# Fitting a nanobody to a YCII-related domain

The surface in question belongs to a bacterial YCII-related domain-containing protein. It spans helical segments and neighbouring strands and loops, with hydrophobic and charged side chains close together.

Target sequence, possibly a single domain: MQYVYVLKPARAEIALHRPTPAEEAVIEEHFRYQEELNRRGIVLLAGHTTLEDERAFALCVIEAPSEPVARDIMNKDPAVWQGIMTGELFPFRVTMMAEHALQS

Starting nanobody: QVQLQESGGGLVQPGGSLRLSCAASGSTDGLYQMGWYRQVPGKERELVATIFHNGRTKFADSARGRFTISRGNAKNTVYLQMNNLKPEDTAVYYCWSLRFFGGLQDTWGQGTQVTVSS

Structure prediction before any mutation:
Amino acid sequence: MQYVYVLKPARAEIALHRPTPAEEAVIEEHFRYQEELNRRGIVLLAGHTTLEDERAFALCVIEAPSEPVARDIMNKDPAVWQGIMTGELFPFRVTMMAEHALQS
Amino acid sequence: QVQLQESGGGLVQPGGSLRLSCAASGSTDGLYQMGWYRQVPGKERELVATIFHNGRTKFADSARGRFTISRGNAKNTVYLQMNNLKPEDTAVYYCWSLRFFGGLQDTWGQGTQVTVSS
Repeated sequence: MQYVYVLKPARAEIALHRPTPAEEAVIEEHFRYQEELNRRGIVLLAGHTTLEDERAFALCVIEAPSEPVARDIMNKDPAVWQGIMTGELFPFRVTMMAEHALQS
Repeated sequence: QVQLQESGGGLVQPGGSLRLSCAASGSTDGLYQMGWYRQVPGKERELVATIFHNGRTKFADSARGRFTISRGNAKNTVYLQMNNLKPEDTAVYYCWSLRFFGGLQDTWGQGTQVTVSS
């Protein structure tokens, strides 16, 4: 089963690319979390808007055996449990993906 | 916690076959993969084969075509069928599982010796 979780900044300054040093540390931890899960085949795709305003969001498409597991994955994201982002989980279906989607 | 119990190792002549089994018990919700790694003394463990929760499989190049991996009816047991064994397949074979529950978790079995020798 596939899911997407969507993260939105809890503070406007994060959306404006002006996080505190403590928030920067959490953002780095969040990236490492998703990177490890991607290496393990759990995260299928992760990315974020490049906007510098309040519309900013990130998303993470995951494979999970059930919704409770998918929700646990979202809730264990450092950005979520440390409160710098708010998360919402949706059932999802990847219908297509290009082999060369990532830019070098 | 997941516990893994392997069986089926032993001594076999070149060209022979062995079937390894691994049973998972304990907290098995959230299992993504189960499979087999092997290790020769002095070297790192290397992937042999895995089966994903959706039935997809992945094999090391050295195993492709000779080994098969399957899941038992209960879904918490996996089998590695090893055919046409060669001396270079001699190693300790470890069952391995990948699970996410309260965090990412790798679990390893105790290992079972496979020896291919005349």

Numbering runs sequentially along each chain, not by an antibody scheme. All structures here are computer models, and their effects on binding are predicted, not measured.

Each mutant is built on and compared with the reference, the best design so far. The first reference is the starting nanobody, which has no reliable placement on the target.

## Mutant 1: L104V

The binder's Leu104, in CDR3, has no assignable contacts and is shortened to valine. Predicted affinity is lower. The mutant also lacks a reliable placement, so contacts cannot explain the drop.

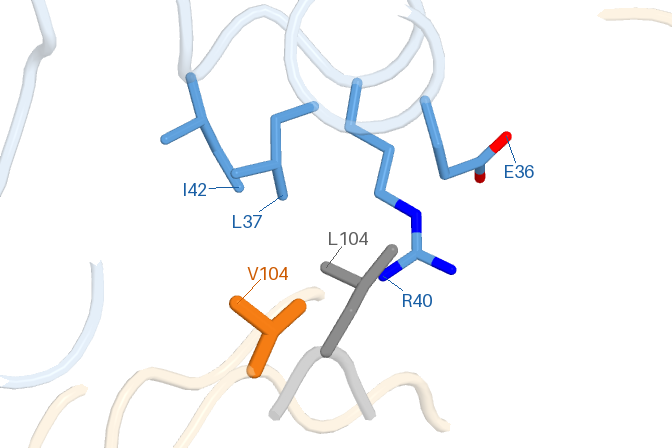
L104V near target Glu36, Leu37, Arg40 and Ile42, with the old side chain gray, the new one orange and target residues blue. These views use one predicted model apiece and draw its polar contacts as dashes; the text follows the consensus of the predictions, so the two can differ.

## Mutant 2: D106Y

Tyrosine replaces the binder's Asp106 in CDR3, whose partners are unknown. The modelled interaction gets weaker. Trading a charge for a ring leaves the binding mode unresolved.

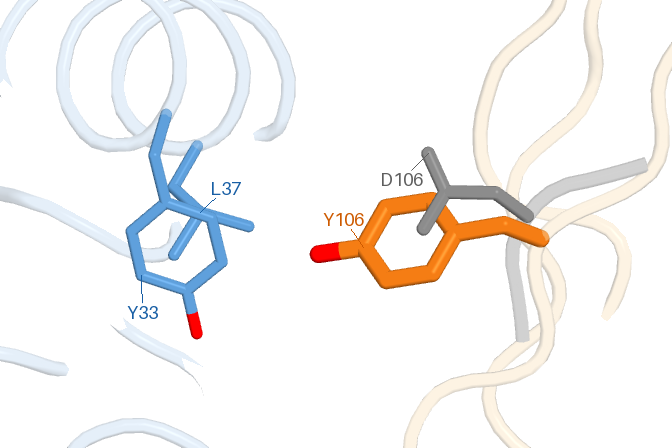
D106Y near target Tyr33 and Leu37, with the old binder overlaid on the new pose.

## Mutant 3: F100Y/D106E

In the still unplaced CDR3, Phe100 gains a hydroxyl and Asp106 lengthens while keeping its charge. Predicted affinity falls. No dependable interface appears, and neither substitution can be singled out.

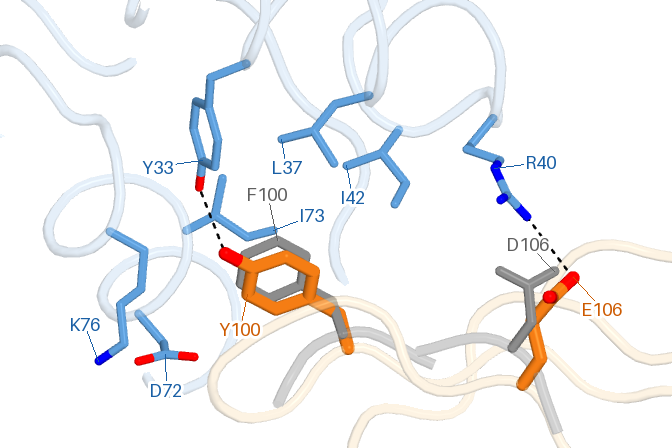
F100Y/D106E with target Tyr33, Leu37, Arg40, Asp72 and Lys76.

## Mutant 4: R99L/Q105E

The binder's Arg99 and Gln105, without known partners, become leucine and glutamate, making CDR3 more negative. The result is a weaker modelled interaction, with no trustworthy pose to show why.

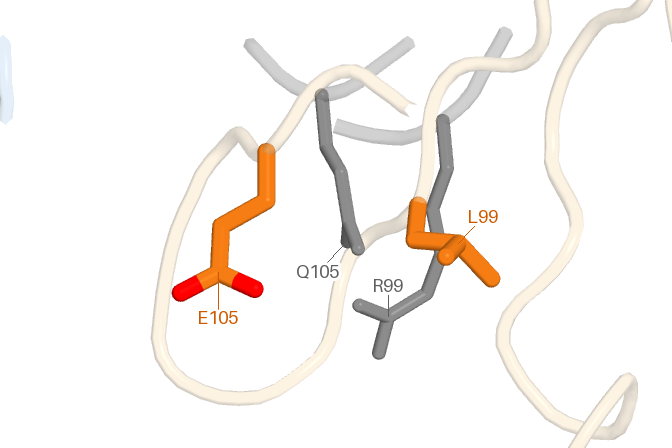
R99L/Q105E, with no target residue close enough to draw.

## Mutant 5: F100H/D106Q

Binder Phe100 becomes the more polar histidine, and Asp106 a neutral amide; neither has established contacts. Affinity is predicted to be lower, and the placement stays uncertain.

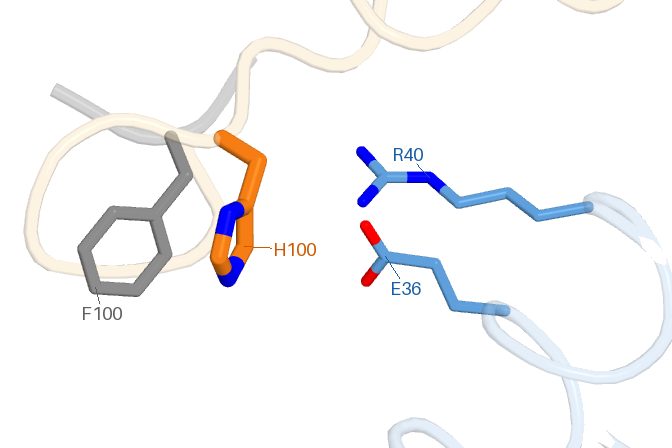
F100H near target Glu36 and Arg40, with the old binder overlaid on the new pose.

## Mutant 6: Y32L/F100I

Two binder aromatics with undefined contacts, Tyr32 in CDR1 and Phe100 in CDR3, become aliphatic. The modelled interaction weakens, again without an interface to interpret. The starting nanobody remains the reference.

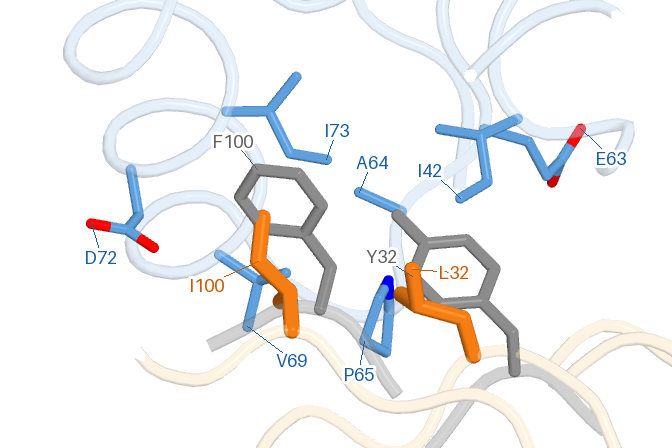
Y32L/F100I with target Ile42, Glu63, Pro65, Val69 and Ile73.

## Mutant 7: H53F

Phenylalanine replaces the binder's His53, a CDR2 residue with no defined partner. Predicted affinity is much higher, and this mutant becomes the reference.

The nanobody now adopts a credible pose, with Phe53 resting against target Glu63, Ala64 and Pro65. A nonpolar ring probably suits alanine, proline and the carbon stem of glutamate better than a polar imidazole, which is costlier to strip of water.

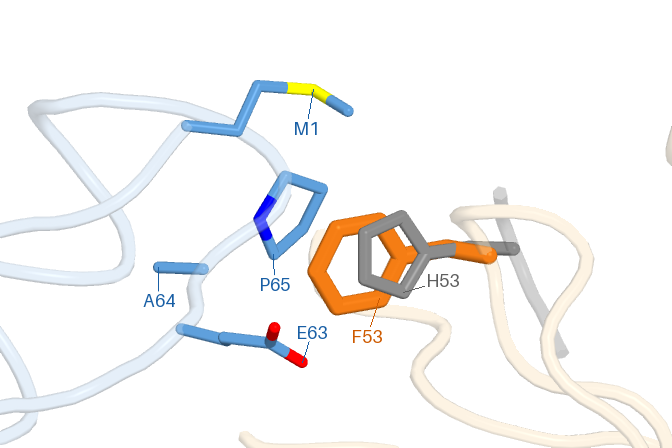
H53F beside target Met1, Glu63, Ala64 and Pro65.

## Mutant 8: G102Y/L104W

In the new reference's CDR3, the backbone of Gly102 hydrogen-bonds to target Asp72, and Leu104 lies against target Glu36 and Leu37. Both become large aromatics. The modelled interaction gets far weaker.

The defined pose is lost. The added bulk may crowd the loop off the helices, though either substitution could be responsible.

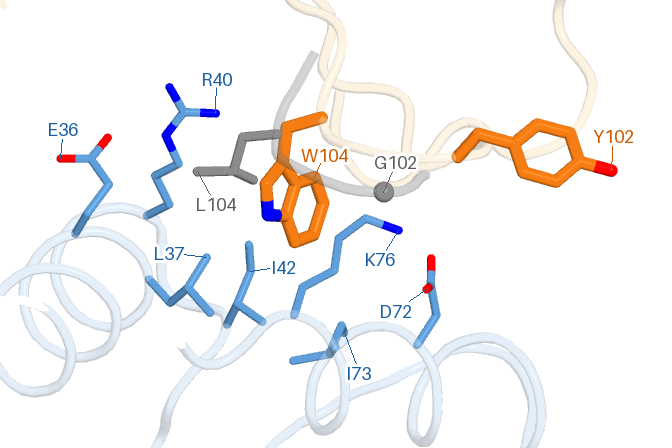
G102Y/L104W with target Glu36, Leu37, Arg40, Asp72 and Lys76.

## Mutant 9: G102H

Binder Gly102, with its backbone bond to target Asp72, now changes alone to histidine. Predicted affinity is about the same, so the reference stands.

His102 keeps that bond, adds another to Asp72 and touches target Lys76. Glycine is therefore not essential. The cost of desolvating the ring may cancel the new contacts.

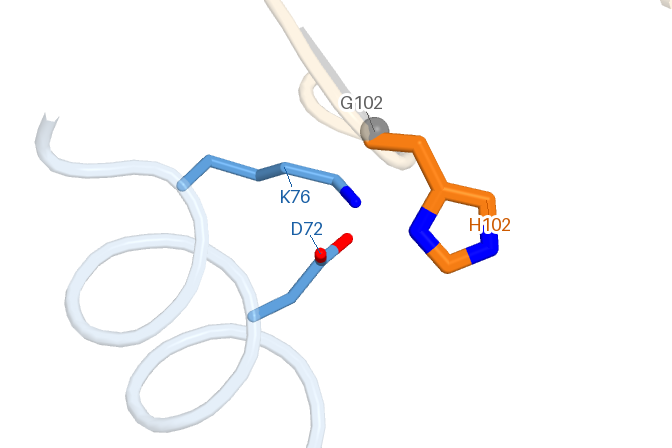
G102H beside target Asp72 and Lys76.

## Mutant 10: Y32F/D106H

Binder Tyr32 contacts target Ile42, Glu63, Ala64, Pro65, Val69 and Ile73, and hydrogen-bonds to the Glu63 backbone. Binder Asp106 forms a salt bridge with target Arg40. With phenylalanine and histidine in their places, the modelled interaction is essentially unchanged, and neither is kept.

Phe32 retains the hydrophobic contacts but loses Glu63. His106 finds no stable partner, and binder Gln33 loses a hydrogen bond to the target's Arg40 backbone. These polar contacts may be worth little, or a gain may be masking a loss.

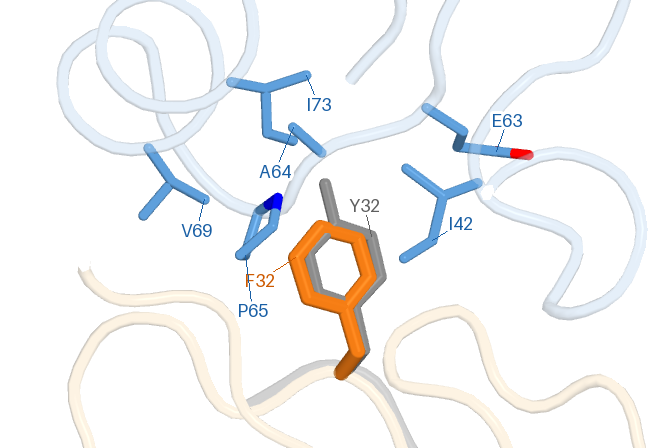
Y32F among target Ile42, Glu63, Ala64, Pro65, Val69 and Ile73.

## Mutant 11: F100R

Binder Phe100 nestles among target Tyr33, Leu37, Asp72, Ile73 and Lys76. Replacing it with arginine lowers predicted affinity sharply.

No reliable pose survives. Although Asp72 offers an opposite charge, the site probably favors a nonpolar ring against its tyrosine, leucine and isoleucine. Arginine would bring a charge into that patch, near Lys76.

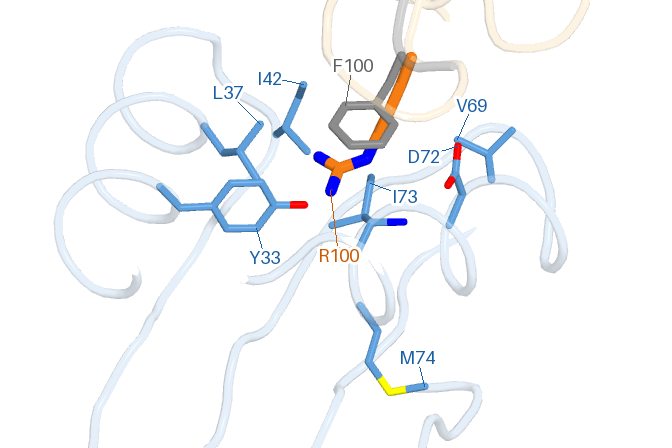
F100R near target Tyr33, Leu37, Asp72 and Ile73, with the mutant overlaid on the earlier design's pose.

## Mutant 12: Y32F/F52R

Binder Tyr32, on the patch around target Pro65 and bonded to the Glu63 backbone, again becomes phenylalanine. Phe52 in CDR2, which only grazes target Arg40 and Gly41, becomes arginine. The modelled interaction gets stronger, and both substitutions enter the reference.

Arg52 leans on Gly41 and hydrogen-bonds to the backbones of Arg40 and Gly41. Carbonyls exposed where a helix ends are natural partners for arginine, a plausible source of the gain. Phe32 behaves as in mutant 10, and the binder's Gln33 bond disappears again. Neither substitution is tested alone, so the credit belongs to the pair.

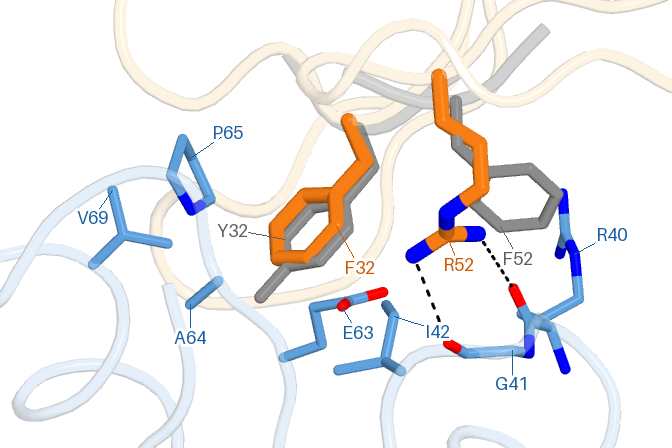
Y32F/F52R with target Arg40, Gly41, Ile42, Glu63 and Pro65.

## Mutant 13: Q33R

The binder's Gln33, in CDR1, merely brushes target Arg40. With arginine here, predicted affinity is lower.

Arg33 makes equally little contact, while binder Arg52 loses its bond to the Arg40 backbone. Another positive charge near these arginines may disturb their arrangement.

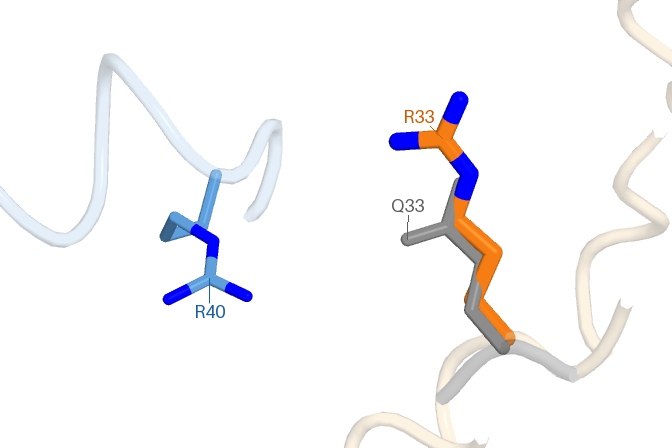
Q33R near target Arg40.

## Mutant 14: F101M

Methionine replaces binder Phe101, a CDR3 residue in glancing contact with target Asp72. The modelled interaction holds steady, and the reference keeps phenylalanine.

Met101 is just as peripheral, suggesting that the ring contributes little.

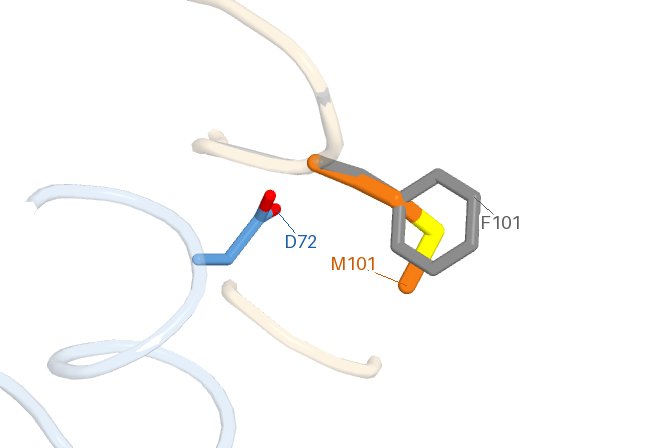
F101M near target Asp72.

## Mutant 15: N54T/W96Y

Binder Asn54 in CDR2, which hydrogen-bonds to target Glu63, becomes threonine. Trp96, at the base of CDR3 and scarcely touching target Arg40, becomes tyrosine. Predicted affinity rises, making this the reference.

Thr54 packs against Glu63 in place of the hydrogen bond, and Tyr96 hydrogen-bonds to Arg40. Elsewhere, binder Phe101 settles onto target Asp72, while Phe32 leaves target Ile73. Tyrosine's hydroxyl can accept a bond from arginine, which tryptophan's ring NH cannot. That may help, but the two substitutions' effects cannot be separated.

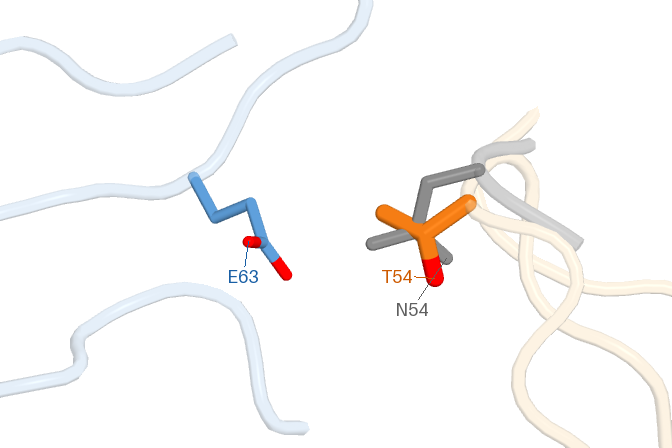
N54T beside target Glu63.

## Mutant 16: F101D

Binder Phe101, now lying against target Pro68 and Asp72, becomes aspartate. Predicted affinity hardly moves, and the substitution is not adopted.

Asp101 sits near the like charge of Asp72, and binder Thr54 loses contact with target Glu63. The contacts do not explain this tolerance, though exposure to water might soften the repulsion.

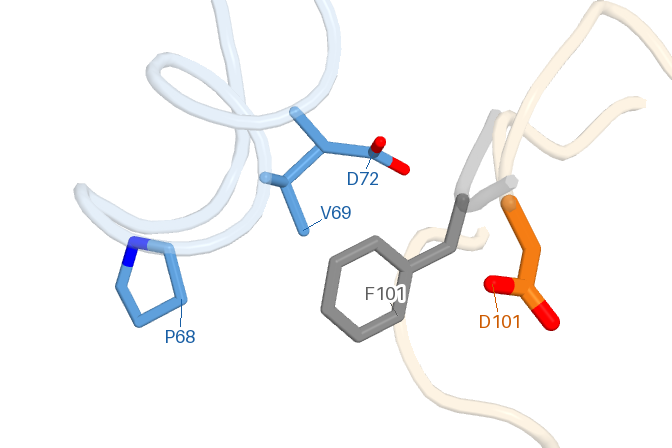
F101D near target Pro68, Val69 and Asp72.

## Mutant 17: Q33E/F101D

Binder Gln33, now without a lasting target contact, becomes glutamate, while aspartate again replaces Phe101 beside target Pro68 and Asp72. The modelled interaction is comparable to that of the reference, which is retained.

Glu33 gains no stable partner, and Asp101 again approaches Asp72. Since F101D alone is neutral, Q33E appears to add little.

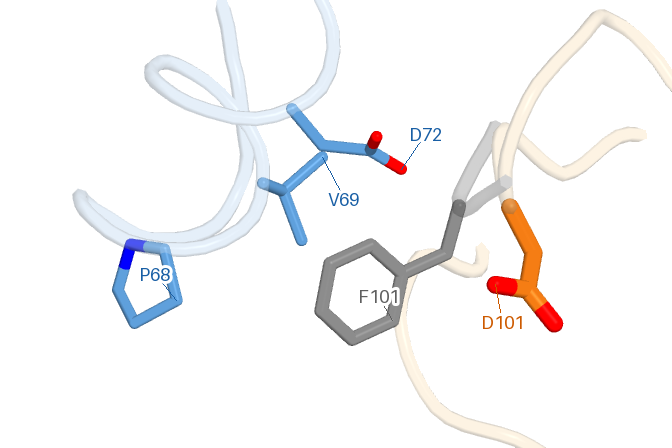
F101D with target Pro68, Val69 and Asp72.

## The resulting design

The best design is mutant 15, carrying Y32F/F52R/H53F/N54T/W96Y. Its interface is modelled with confidence, and its predicted affinity is far higher than at the start.

Final nanobody: QVQLQESGGGLVQPGGSLRLSCAASGSTDGLFQMGWYRQVPGKERELVATIRFTGRTKFADSARGRFTISRGNAKNTVYLQMNNLKPEDTAVYYCYSLRFFGGLQDTWGQGTQVTVSS

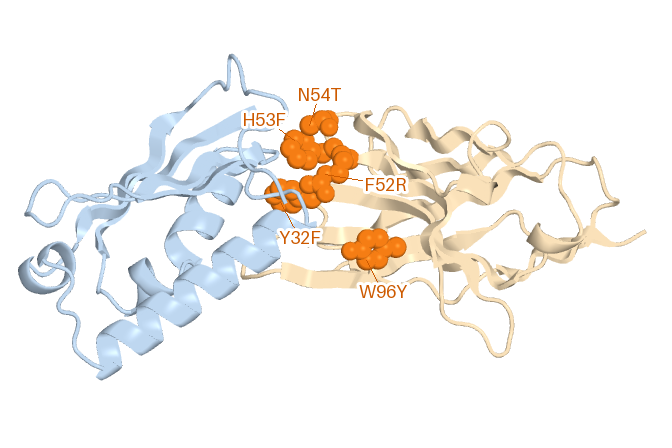
The final complex, with the target pale blue, the binder pale orange and side chains that differ from the start as orange spheres.

## What this target wants from a binder

The predictions favor nonpolar rings at the binder's main packing positions. Phe53, against target Glu63, Ala64 and Pro65, and Phe100, between the helices, have the clearest support from single substitutions. Phe32 covers target Ile42, Ala64, Pro65 and Val69, a patch that tyrosine also fits.

Around target Arg40, the favored design uses Arg52 to bond to the backbone, Tyr96 as a hydrogen-bond partner and Asp106 for a salt bridge, with Leu98 and Leu104 supplying packing. Target Glu63 meets binder Thr54 and forms a salt bridge with binder Arg56, while target Asp72 bonds to the backbone of binder residue 102. The individual worth of these contacts is less certain.

Binder position 101 tolerates methionine or aspartate, and position 102 tolerates histidine, without predicted gain. The models argue against arginine at binder positions 33 and 100, and against placing large aromatics at 102 and 104 together.